# Editing a minibinder against a SnoaL-like protein

The target was a SnoaL-like domain-containing protein, from a fold family that typically curves a β-sheet and several helices around a cavity. The binding site combined two helical stretches with neighbouring strands and loops, offering both hydrophobic and polar surfaces.

Target sequence: MSTTADRLDVIDTCTRMGWYTDQRDWEALERVFTDEVRLDYTSLNGGEPAVVPAKGLVSAWAGLLGAFTATQHVFSNFLVDLDGDSAVCTAMFQATHRLPNEHGGPLWTLGGHYRFALVRTDDGWRIGDVVMTATWADGNQQLLTLASRSQES

Starting binder: METLEEKLEQASEIFKRHFKEYKKTGKDADEFFEDVYEEIKEKFGDEGLSRRLFFLVLLRYYGPI

A model of the two together, with the target as the first chain:
Amino acid sequence: MSTTADRLDVIDTCTRMGWYTDQRDWEALERVFTDEVRLDYTSLNGGEPAVVPAKGLVSAWAGLLGAFTATQHVFSNFLVDLDGDSAVCTAMFQATHRLPNEHGGPLWTLGGHYRFALVRTDDGWRIGDVVMTATWADGNQQLLTLASRSQES
Amino acid sequence: METLEEKLEQASEIFKRHFKEYKKTGKDADEFFEDVYEEIKEKFGDEGLSRRLFFLVLLRYYGPI
Repeated sequence: MSTTADRLDVIDTCTRMGWYTDQRDWEALERVFTDEVRLDYTSLNGGEPAVVPAKGLVSAWAGLLGAFTATQHVFSNFLVDLDGDSAVCTAMFQATHRLPNEHGGPLWTLGGHYRFALVRTDDGWRIGDVVMTATWADGNQQLLTLASRSQES
Repeated sequence: METLEEKLEQASEIFKRHFKEYKKTGKDADEFFEDVYEEIKEKFGDEGLSRRLFFLVLLRYYGPI
């Protein structure tokens, strides 16, 4: 496989993470990851990075992101560094969450960048490490609280 | 008496304790989430509040993305 094809496949894999999430295709989303995934969302939520099963990660995201009527992840400015059967991909992102409500605006947007570490497997490239660095947010932050209230019914 | 924030801190401690055990034992992720939710429900009683607290705990540790 040529390095050009590998670069395209790595970018495609990272793009599928956003695409399947926004399409609510949780089964396909599981296949984007290795069986275990290291997550680092500490720029947003503090704490420490954690290694979790991909199935658990996807179950959590289905509950959290499924509470919004829509989400839209936009990735751009991809840079790929290949090293044999390993790759690092960085990208800028904006993630908009939509929840119409009677309390304020329906949108909340998070922006920043991702660093993905990927490995080549028998089934193609898979993400094994995700670092999200949130650098800004805009819109109605109460949407997170409102989404949590929808779980009470 | 207790605010939502105070309850969330207690639910977060439940999550952290189960996660520490989960990492040591290699238990199934679905079982881990069930154990966390069931302990939250046992502690707070109300099913709606428990689902909300579970959501907020997951939000703290997994998202948003």

The 65-residue binder had three helices, the third making most of the contacts. Each round edited the best design so far, called the parent sequence. All structures here were modelled, so every effect on binding is a prediction, not a measurement.

## Round 1

The edit p.Ala29Pro gave a large predicted gain in affinity. At the start of binder helix 2, alanine had touched only the target's Pro53. Proline also reached Lys55 and Gly56, and the binder's Asp28 gained a salt bridge to Lys55. Proline suits a helix's first turn and may have steadied this corner. The edit was kept.

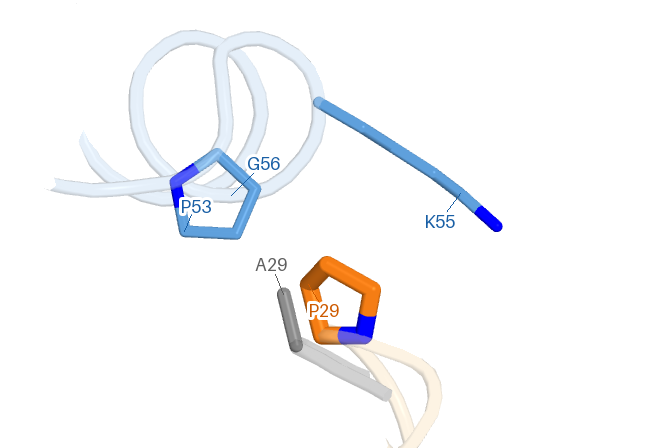
Binder edit p.Ala29Pro beside target Pro53, Lys55 and Gly56, with the old side chain gray, the new one orange and target residues blue. These views use one predicted model apiece and draw its polar contacts as dashes; only those that persist from model to model count as bonds in the text.

## Round 2

Carrying p.Arg52Asp, the binder was predicted to be much weaker than the parent sequence. In helix 3, arginine had lain against the target's Ser148, Arg149 and Glu152, forming a salt bridge with the last. Aspartate paired with Arg149 instead and still hydrogen-bonded to Ser148, but lost the packing. That loss may have outweighed relieving the repulsion between arginines. The edit was dropped.

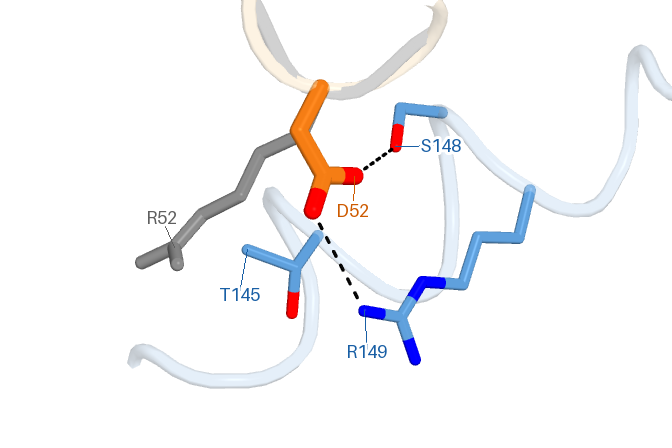
p.Arg52Asp near target Ser148 and Arg149, with the old binder laid onto the new pose.

## Round 3

Predicted binding after p.Tyr22His, p.Asp30Glu, p.Phe55Leu and p.Leu59Phe was far worse than that of the parent sequence, which stayed. The binder's Phe55 and Leu59 had shared a hydrophobic patch around target Leu64. Swapping their sizes may have spoiled the fit, but no reliable complex emerged to check this.

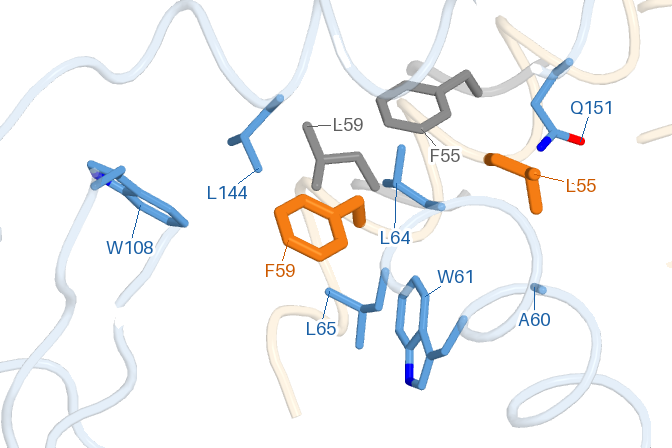
p.Phe55Leu and p.Leu59Phe near target Leu64 and Leu144.

## Round 4

Together, p.Asp28Ser, p.Phe33Met, p.Leu56Val and p.Arg60Leu brought a large computed loss in affinity and were discarded. Serine could not retain the salt bridge to target Lys55, and methionine removed a ring resting on target Gly56 and Ser59. With the binder's placement uncertain, no single edit could be blamed.

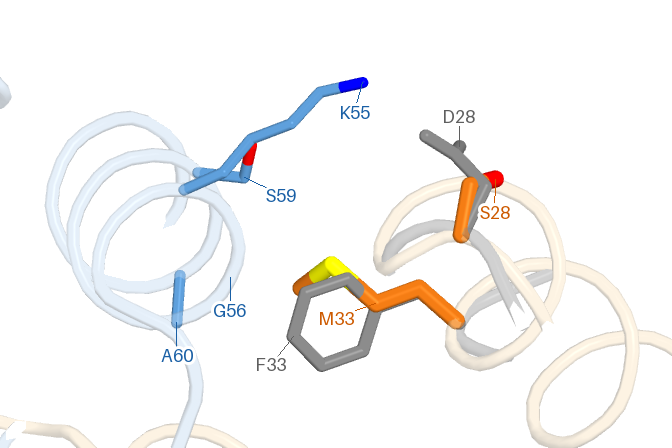
p.Phe33Met and p.Asp28Ser near target Lys55, Gly56 and Ser59, with the variant laid onto the earlier pose.

## Round 5

With p.Tyr22Phe, p.Phe55Met, p.Leu56Ala and p.Tyr61Leu, the binder was expected to be much weaker, so the parent sequence remained. The binder's Phe55 and Leu56 had both contacted target Ser148. A flexible methionine and a small alanine might cover that helix less well, though the model settled on no clear arrangement.

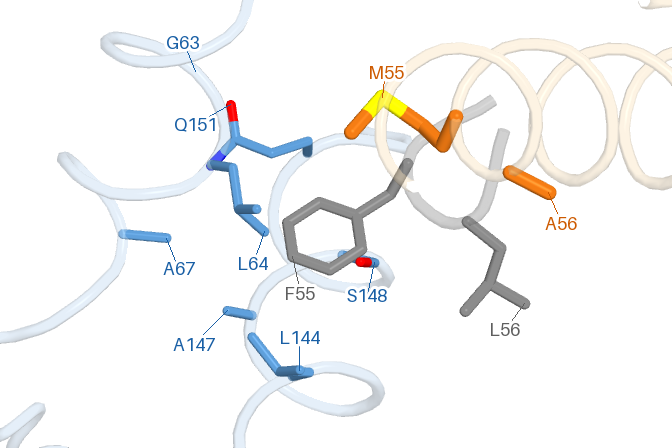
p.Phe55Met and p.Leu56Ala near target Leu64, Ala147 and Ser148.

## Round 6

Modelled binding after p.Phe19Tyr, p.Leu58Trp, p.Leu59Lys and p.Ile65His fell far below that of the parent sequence, and the set was rejected. Both binder leucines had touched target Leu64, while the terminal Ile65 met target Trp61 and Leu65. Bulk, charge or polarity could each have disturbed these oily surfaces; the docking was too doubtful to tell.

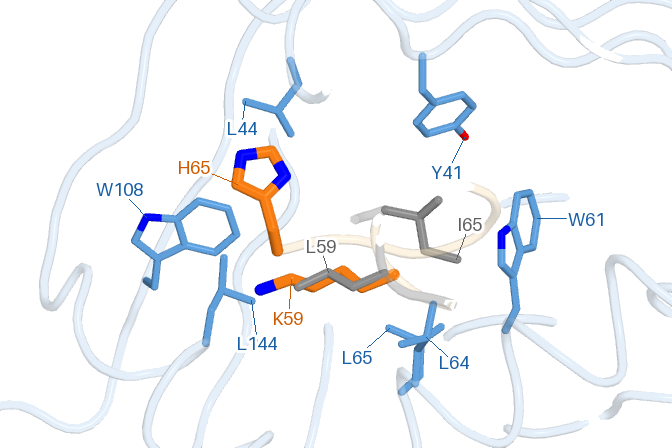
p.Ile65His and p.Leu59Lys near target Trp61, Leu64 and Leu65, with the variant laid onto the earlier pose.

## Round 7

The edit p.Arg51Leu produced a large predicted loss in affinity and was dropped. From helix 3, arginine had hydrogen-bonded to the backbone of target Gln151, Glu152 and Ser153. Leucine's side chain cannot make such bonds, which may explain why the binder no longer found a convincing position.

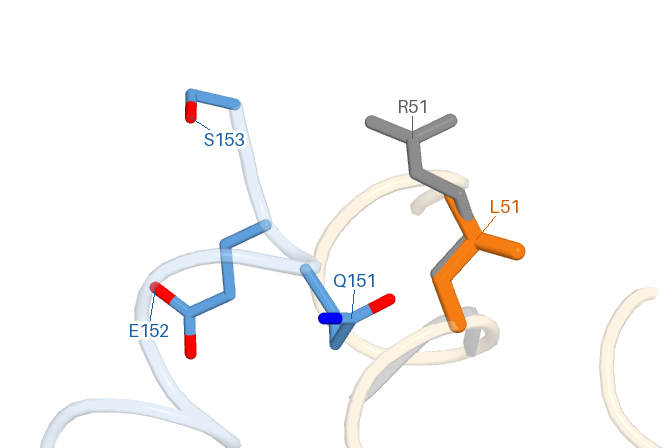
p.Arg51Leu near target Gln151, Glu152 and Ser153, with the variant laid onto the earlier pose.

## Round 8

Carrying p.Phe19Tyr, p.Arg51Ile, p.Arg52Asp and p.Phe55Ala, the binder was predicted to be far weaker than the parent sequence, which stood. The set removed two arginines and a ring that had gripped the target's C-terminal region. Its geometry was unresolved, though the aspartate had already fared badly alone.

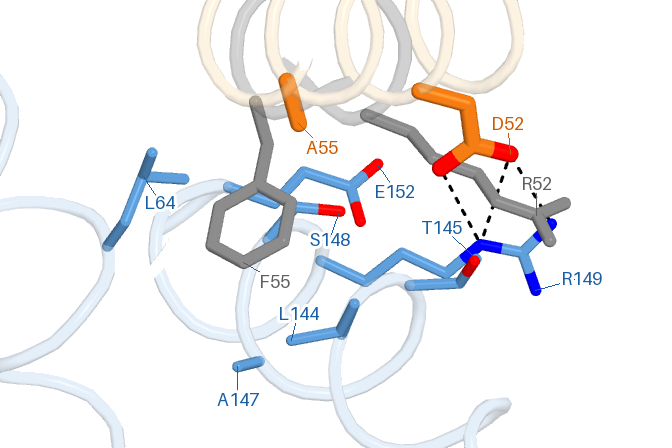
p.Arg52Asp and p.Phe55Ala near target Leu64, Ser148 and Arg149.

## Round 9

Computed binding after p.Tyr22Asp, p.Asp28Ser, p.Leu56Asp and p.Ile65Lys was much poorer, and none was kept. Charges replaced three side chains that had rested on target Pro53, Ser148 and the Trp61 region. Stripping water from charged groups is costly, a plausible cause, although no trustworthy structure resulted.

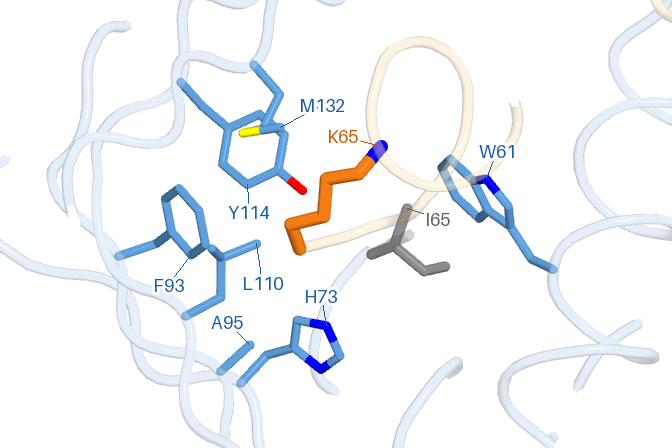
p.Ile65Lys near target Trp61, His73 and Phe93.

## Round 10

The edit p.Pro29Val gave a predicted loss in affinity. Valine still touched target Lys55 and Gly56 but missed Pro53, and it lacked proline's backbone restraint. Either difference might have loosened the start of binder helix 2, and proline stayed.

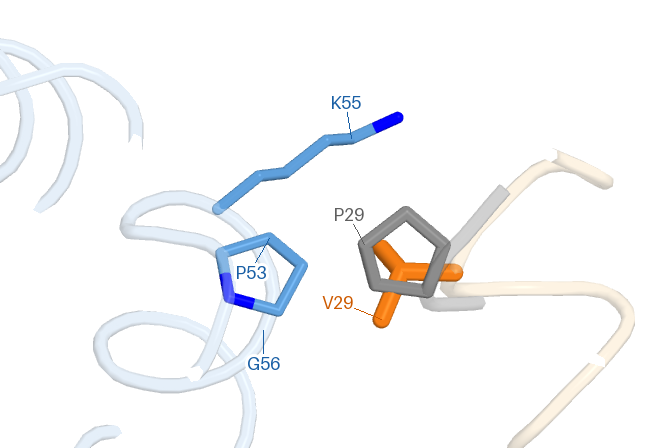
p.Pro29Val beside target Pro53, Lys55 and Gly56.

## Round 11

With p.Pro29Ala, p.Glu47Thr, p.Arg51Lys and p.Tyr62Phe, the binder was expected to be much weaker than the parent sequence. The set undid round 1, shortened the arginine reaching the target's tail and removed a hydroxyl from the ring against target Leu57 and Ala60. No dependable complex was found, and it was abandoned.

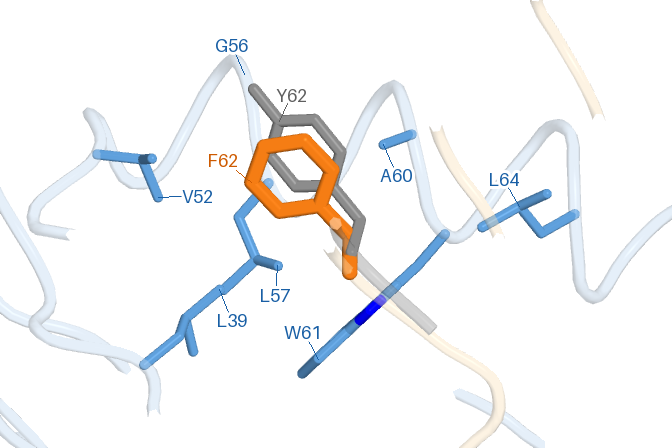
p.Tyr62Phe near target Leu57, Ala60 and Trp61.

## Round 12

Predicted binding after p.Pro29Met was far worse, so the parent sequence was retained. Methionine contacted target Val52, Pro53 and Gly56 but left Lys55, which also lost its salt bridge to binder Asp28. As with alanine and valine, this suggested that proline's compact, rigid ring fitted best.

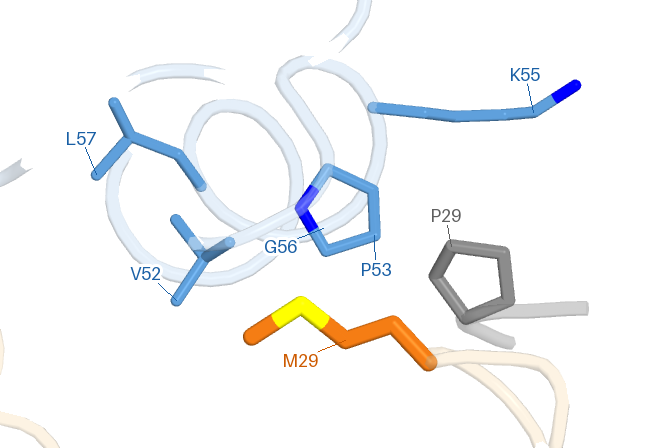
p.Pro29Met beside target Val52, Pro53, Lys55 and Gly56.

## Round 13

Combining p.Phe55Thr, p.Leu56His, p.Leu59Val and p.Arg60Ser caused a large computed loss in affinity, and the set was dropped. These helix 3 positions had contacted target Leu64, Leu144, Ser148 and Asn45. Smaller or more polar replacements probably thinned that face, but the binder could not be placed with confidence.

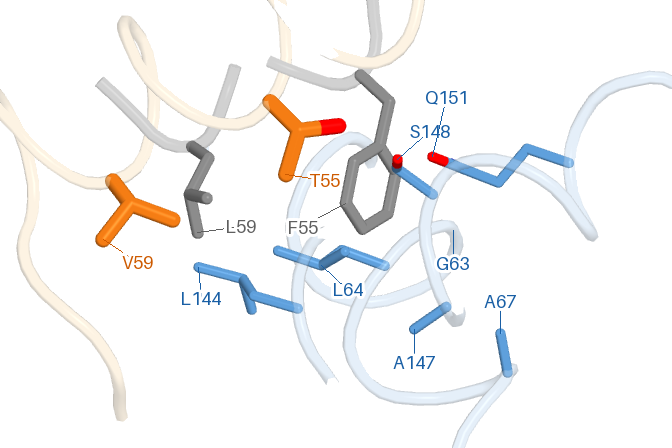
p.Phe55Thr and p.Leu59Val near target Leu64, Leu144 and Ser148.

## Round 14

Carrying p.Ile65Val, the binder was predicted to be stronger than the parent sequence, and it took over that role. The terminal residue kept its contacts with target Trp61 and Leu65 and its backbone hydrogen bond to His97, while trading Tyr41 for His73. One carbon fewer may have let it sit more comfortably while staying hydrophobic.

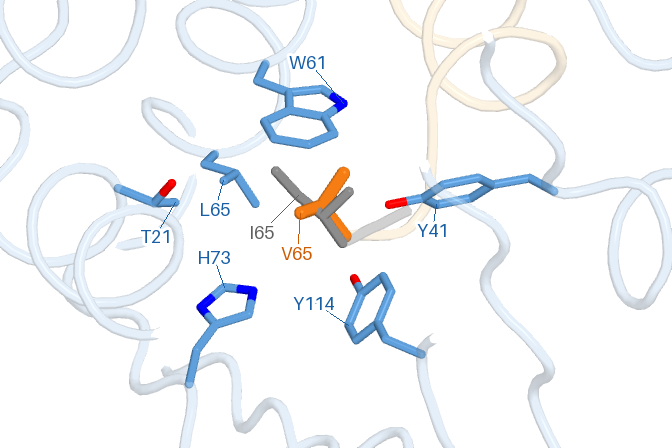
p.Ile65Val among target Tyr41, Trp61, Leu65 and His73.

## Round 15

Modelled binding after p.Phe33Ile, p.Arg51Thr, p.Phe55Val and p.Leu58Phe was far below that of the parent sequence, which remained. The set removed the arginine reaching the target's tail and reshaped the surface facing target Gly56 and Leu64. The three β-branched replacements might also have strained the binder's helices; the pose was too uncertain to say.

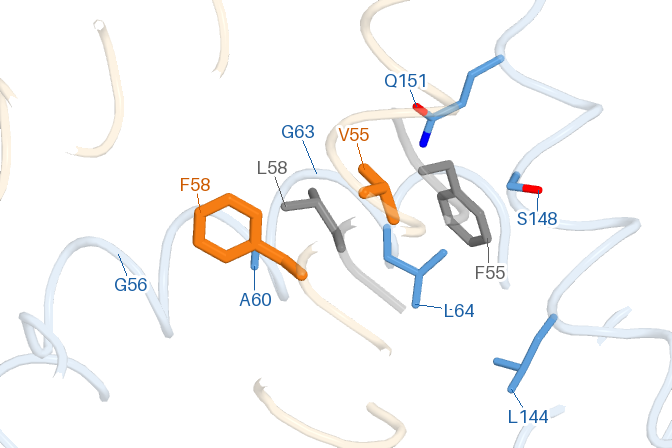
p.Phe55Val and p.Leu58Phe near target Ala60, Leu64 and Leu144.

## Round 16

Together, p.Asp28Glu, p.Tyr37Phe, p.Arg52Leu and p.Pro64Gly gave a predicted gain in affinity and were carried forward. The binder shifted. Its Leu52 rested on target Thr145, giving up arginine's salt bridge to Glu152. In its tail, Gly64 made a backbone hydrogen bond to target His73, where proline had leaned on Leu44 and Trp108.

Binder Glu28 and Phe37 had no lasting contacts, so a salt bridge to target Lys55 was lost, while binder Lys16 gained one to target Glu48. This round alone could not apportion the credit.

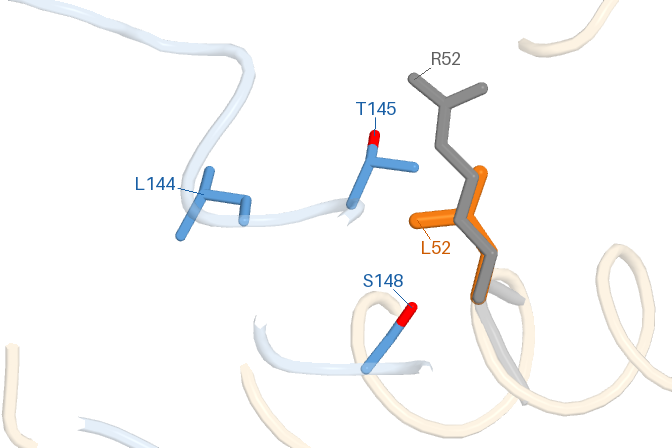
p.Arg52Leu near target Leu144, Thr145 and Ser148, with the old binder laid onto the new pose.

## Round 17

With p.Lys23Ser, p.Arg51Ser, p.Phe55Tyr and p.Arg60Lys, the binder was expected to be much weaker than the parent sequence, which was kept. Binder Lys23 had paired with target Glu36, and binder Arg60 had hydrogen-bonded to target Asn45, whereas Arg51 by then only grazed the target. Disrupted polar contacts were a possible cause, but no credible complex emerged.

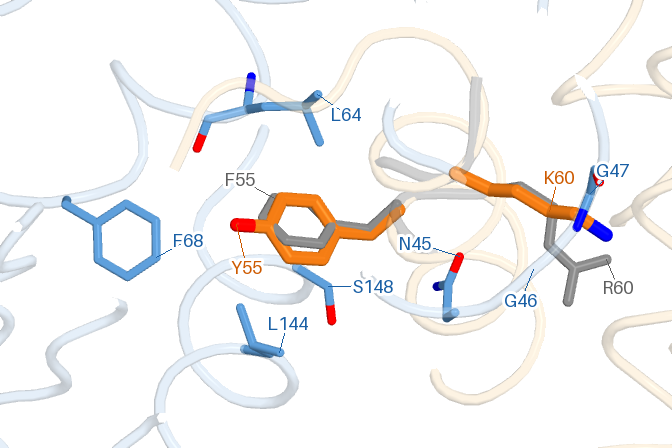
p.Phe55Tyr and p.Arg60Lys near target Asn45, Leu64 and Leu144, with the variant laid onto the earlier pose.

## Round 18

Predicted binding after p.Gly64Pro was far worse than that of the parent sequence, and the edit was rejected. Proline touched target Tyr41 but lost the backbone hydrogen bond to His73. It has no amide hydrogen and little backbone freedom, either of which could explain why glycine mattered in this shifted pose.

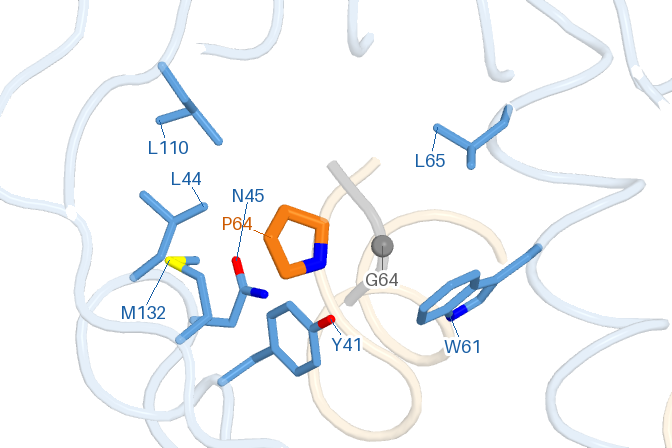
p.Gly64Pro near target Tyr41, Leu44 and Trp61.

## What this target wants

The best design came from round 16, with a confidently modelled interface and far better predicted binding than the start. It carried p.Asp28Glu, p.Ala29Pro, p.Tyr37Phe, p.Arg52Leu, p.Pro64Gly and p.Ile65Val.

Final binder: METLEEKLEQASEIFKRHFKEYKKTGKEPDEFFEDVFEEIKEKFGDEGLSRLLFFLVLLRYYGGV

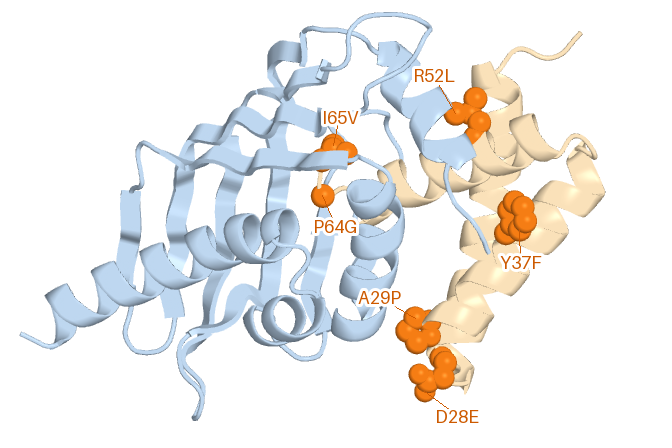
The final complex, with the target pale blue, the binder pale orange and side chains that differ from the start as orange spheres.

Single edits gave the clearest guidance. The predictions favored a rigid proline at binder position 29, against target Lys55 and Gly56, and a flexible glycine at 64, bonding to target His73. At 65 they favored a small hydrophobic valine, which ended among target Leu65, His97, Trp108 and Leu110.

The models also favored a hydrophobic face on helix 3: binder Phe55 and Leu58 on target Leu64, Leu59 on target Leu44, and Tyr62 across target Leu39, Val52 and Ala60. Binder Phe19, Tyr22 and Phe33 added aromatic contacts, while Lys16, Lys23 and Arg60 supplied polar links to target Glu48, Glu36 and Asn45. These positions were edited only in groups, if at all, so their individual needs were less certain.

The predictions argued against valine or methionine at binder position 29, aspartate at 52, proline at 64 in the final pose, and leucine at 51 while arginine held the target's tail. They also disfavored reshaping several hydrophobic contacts at once, or putting charges among them.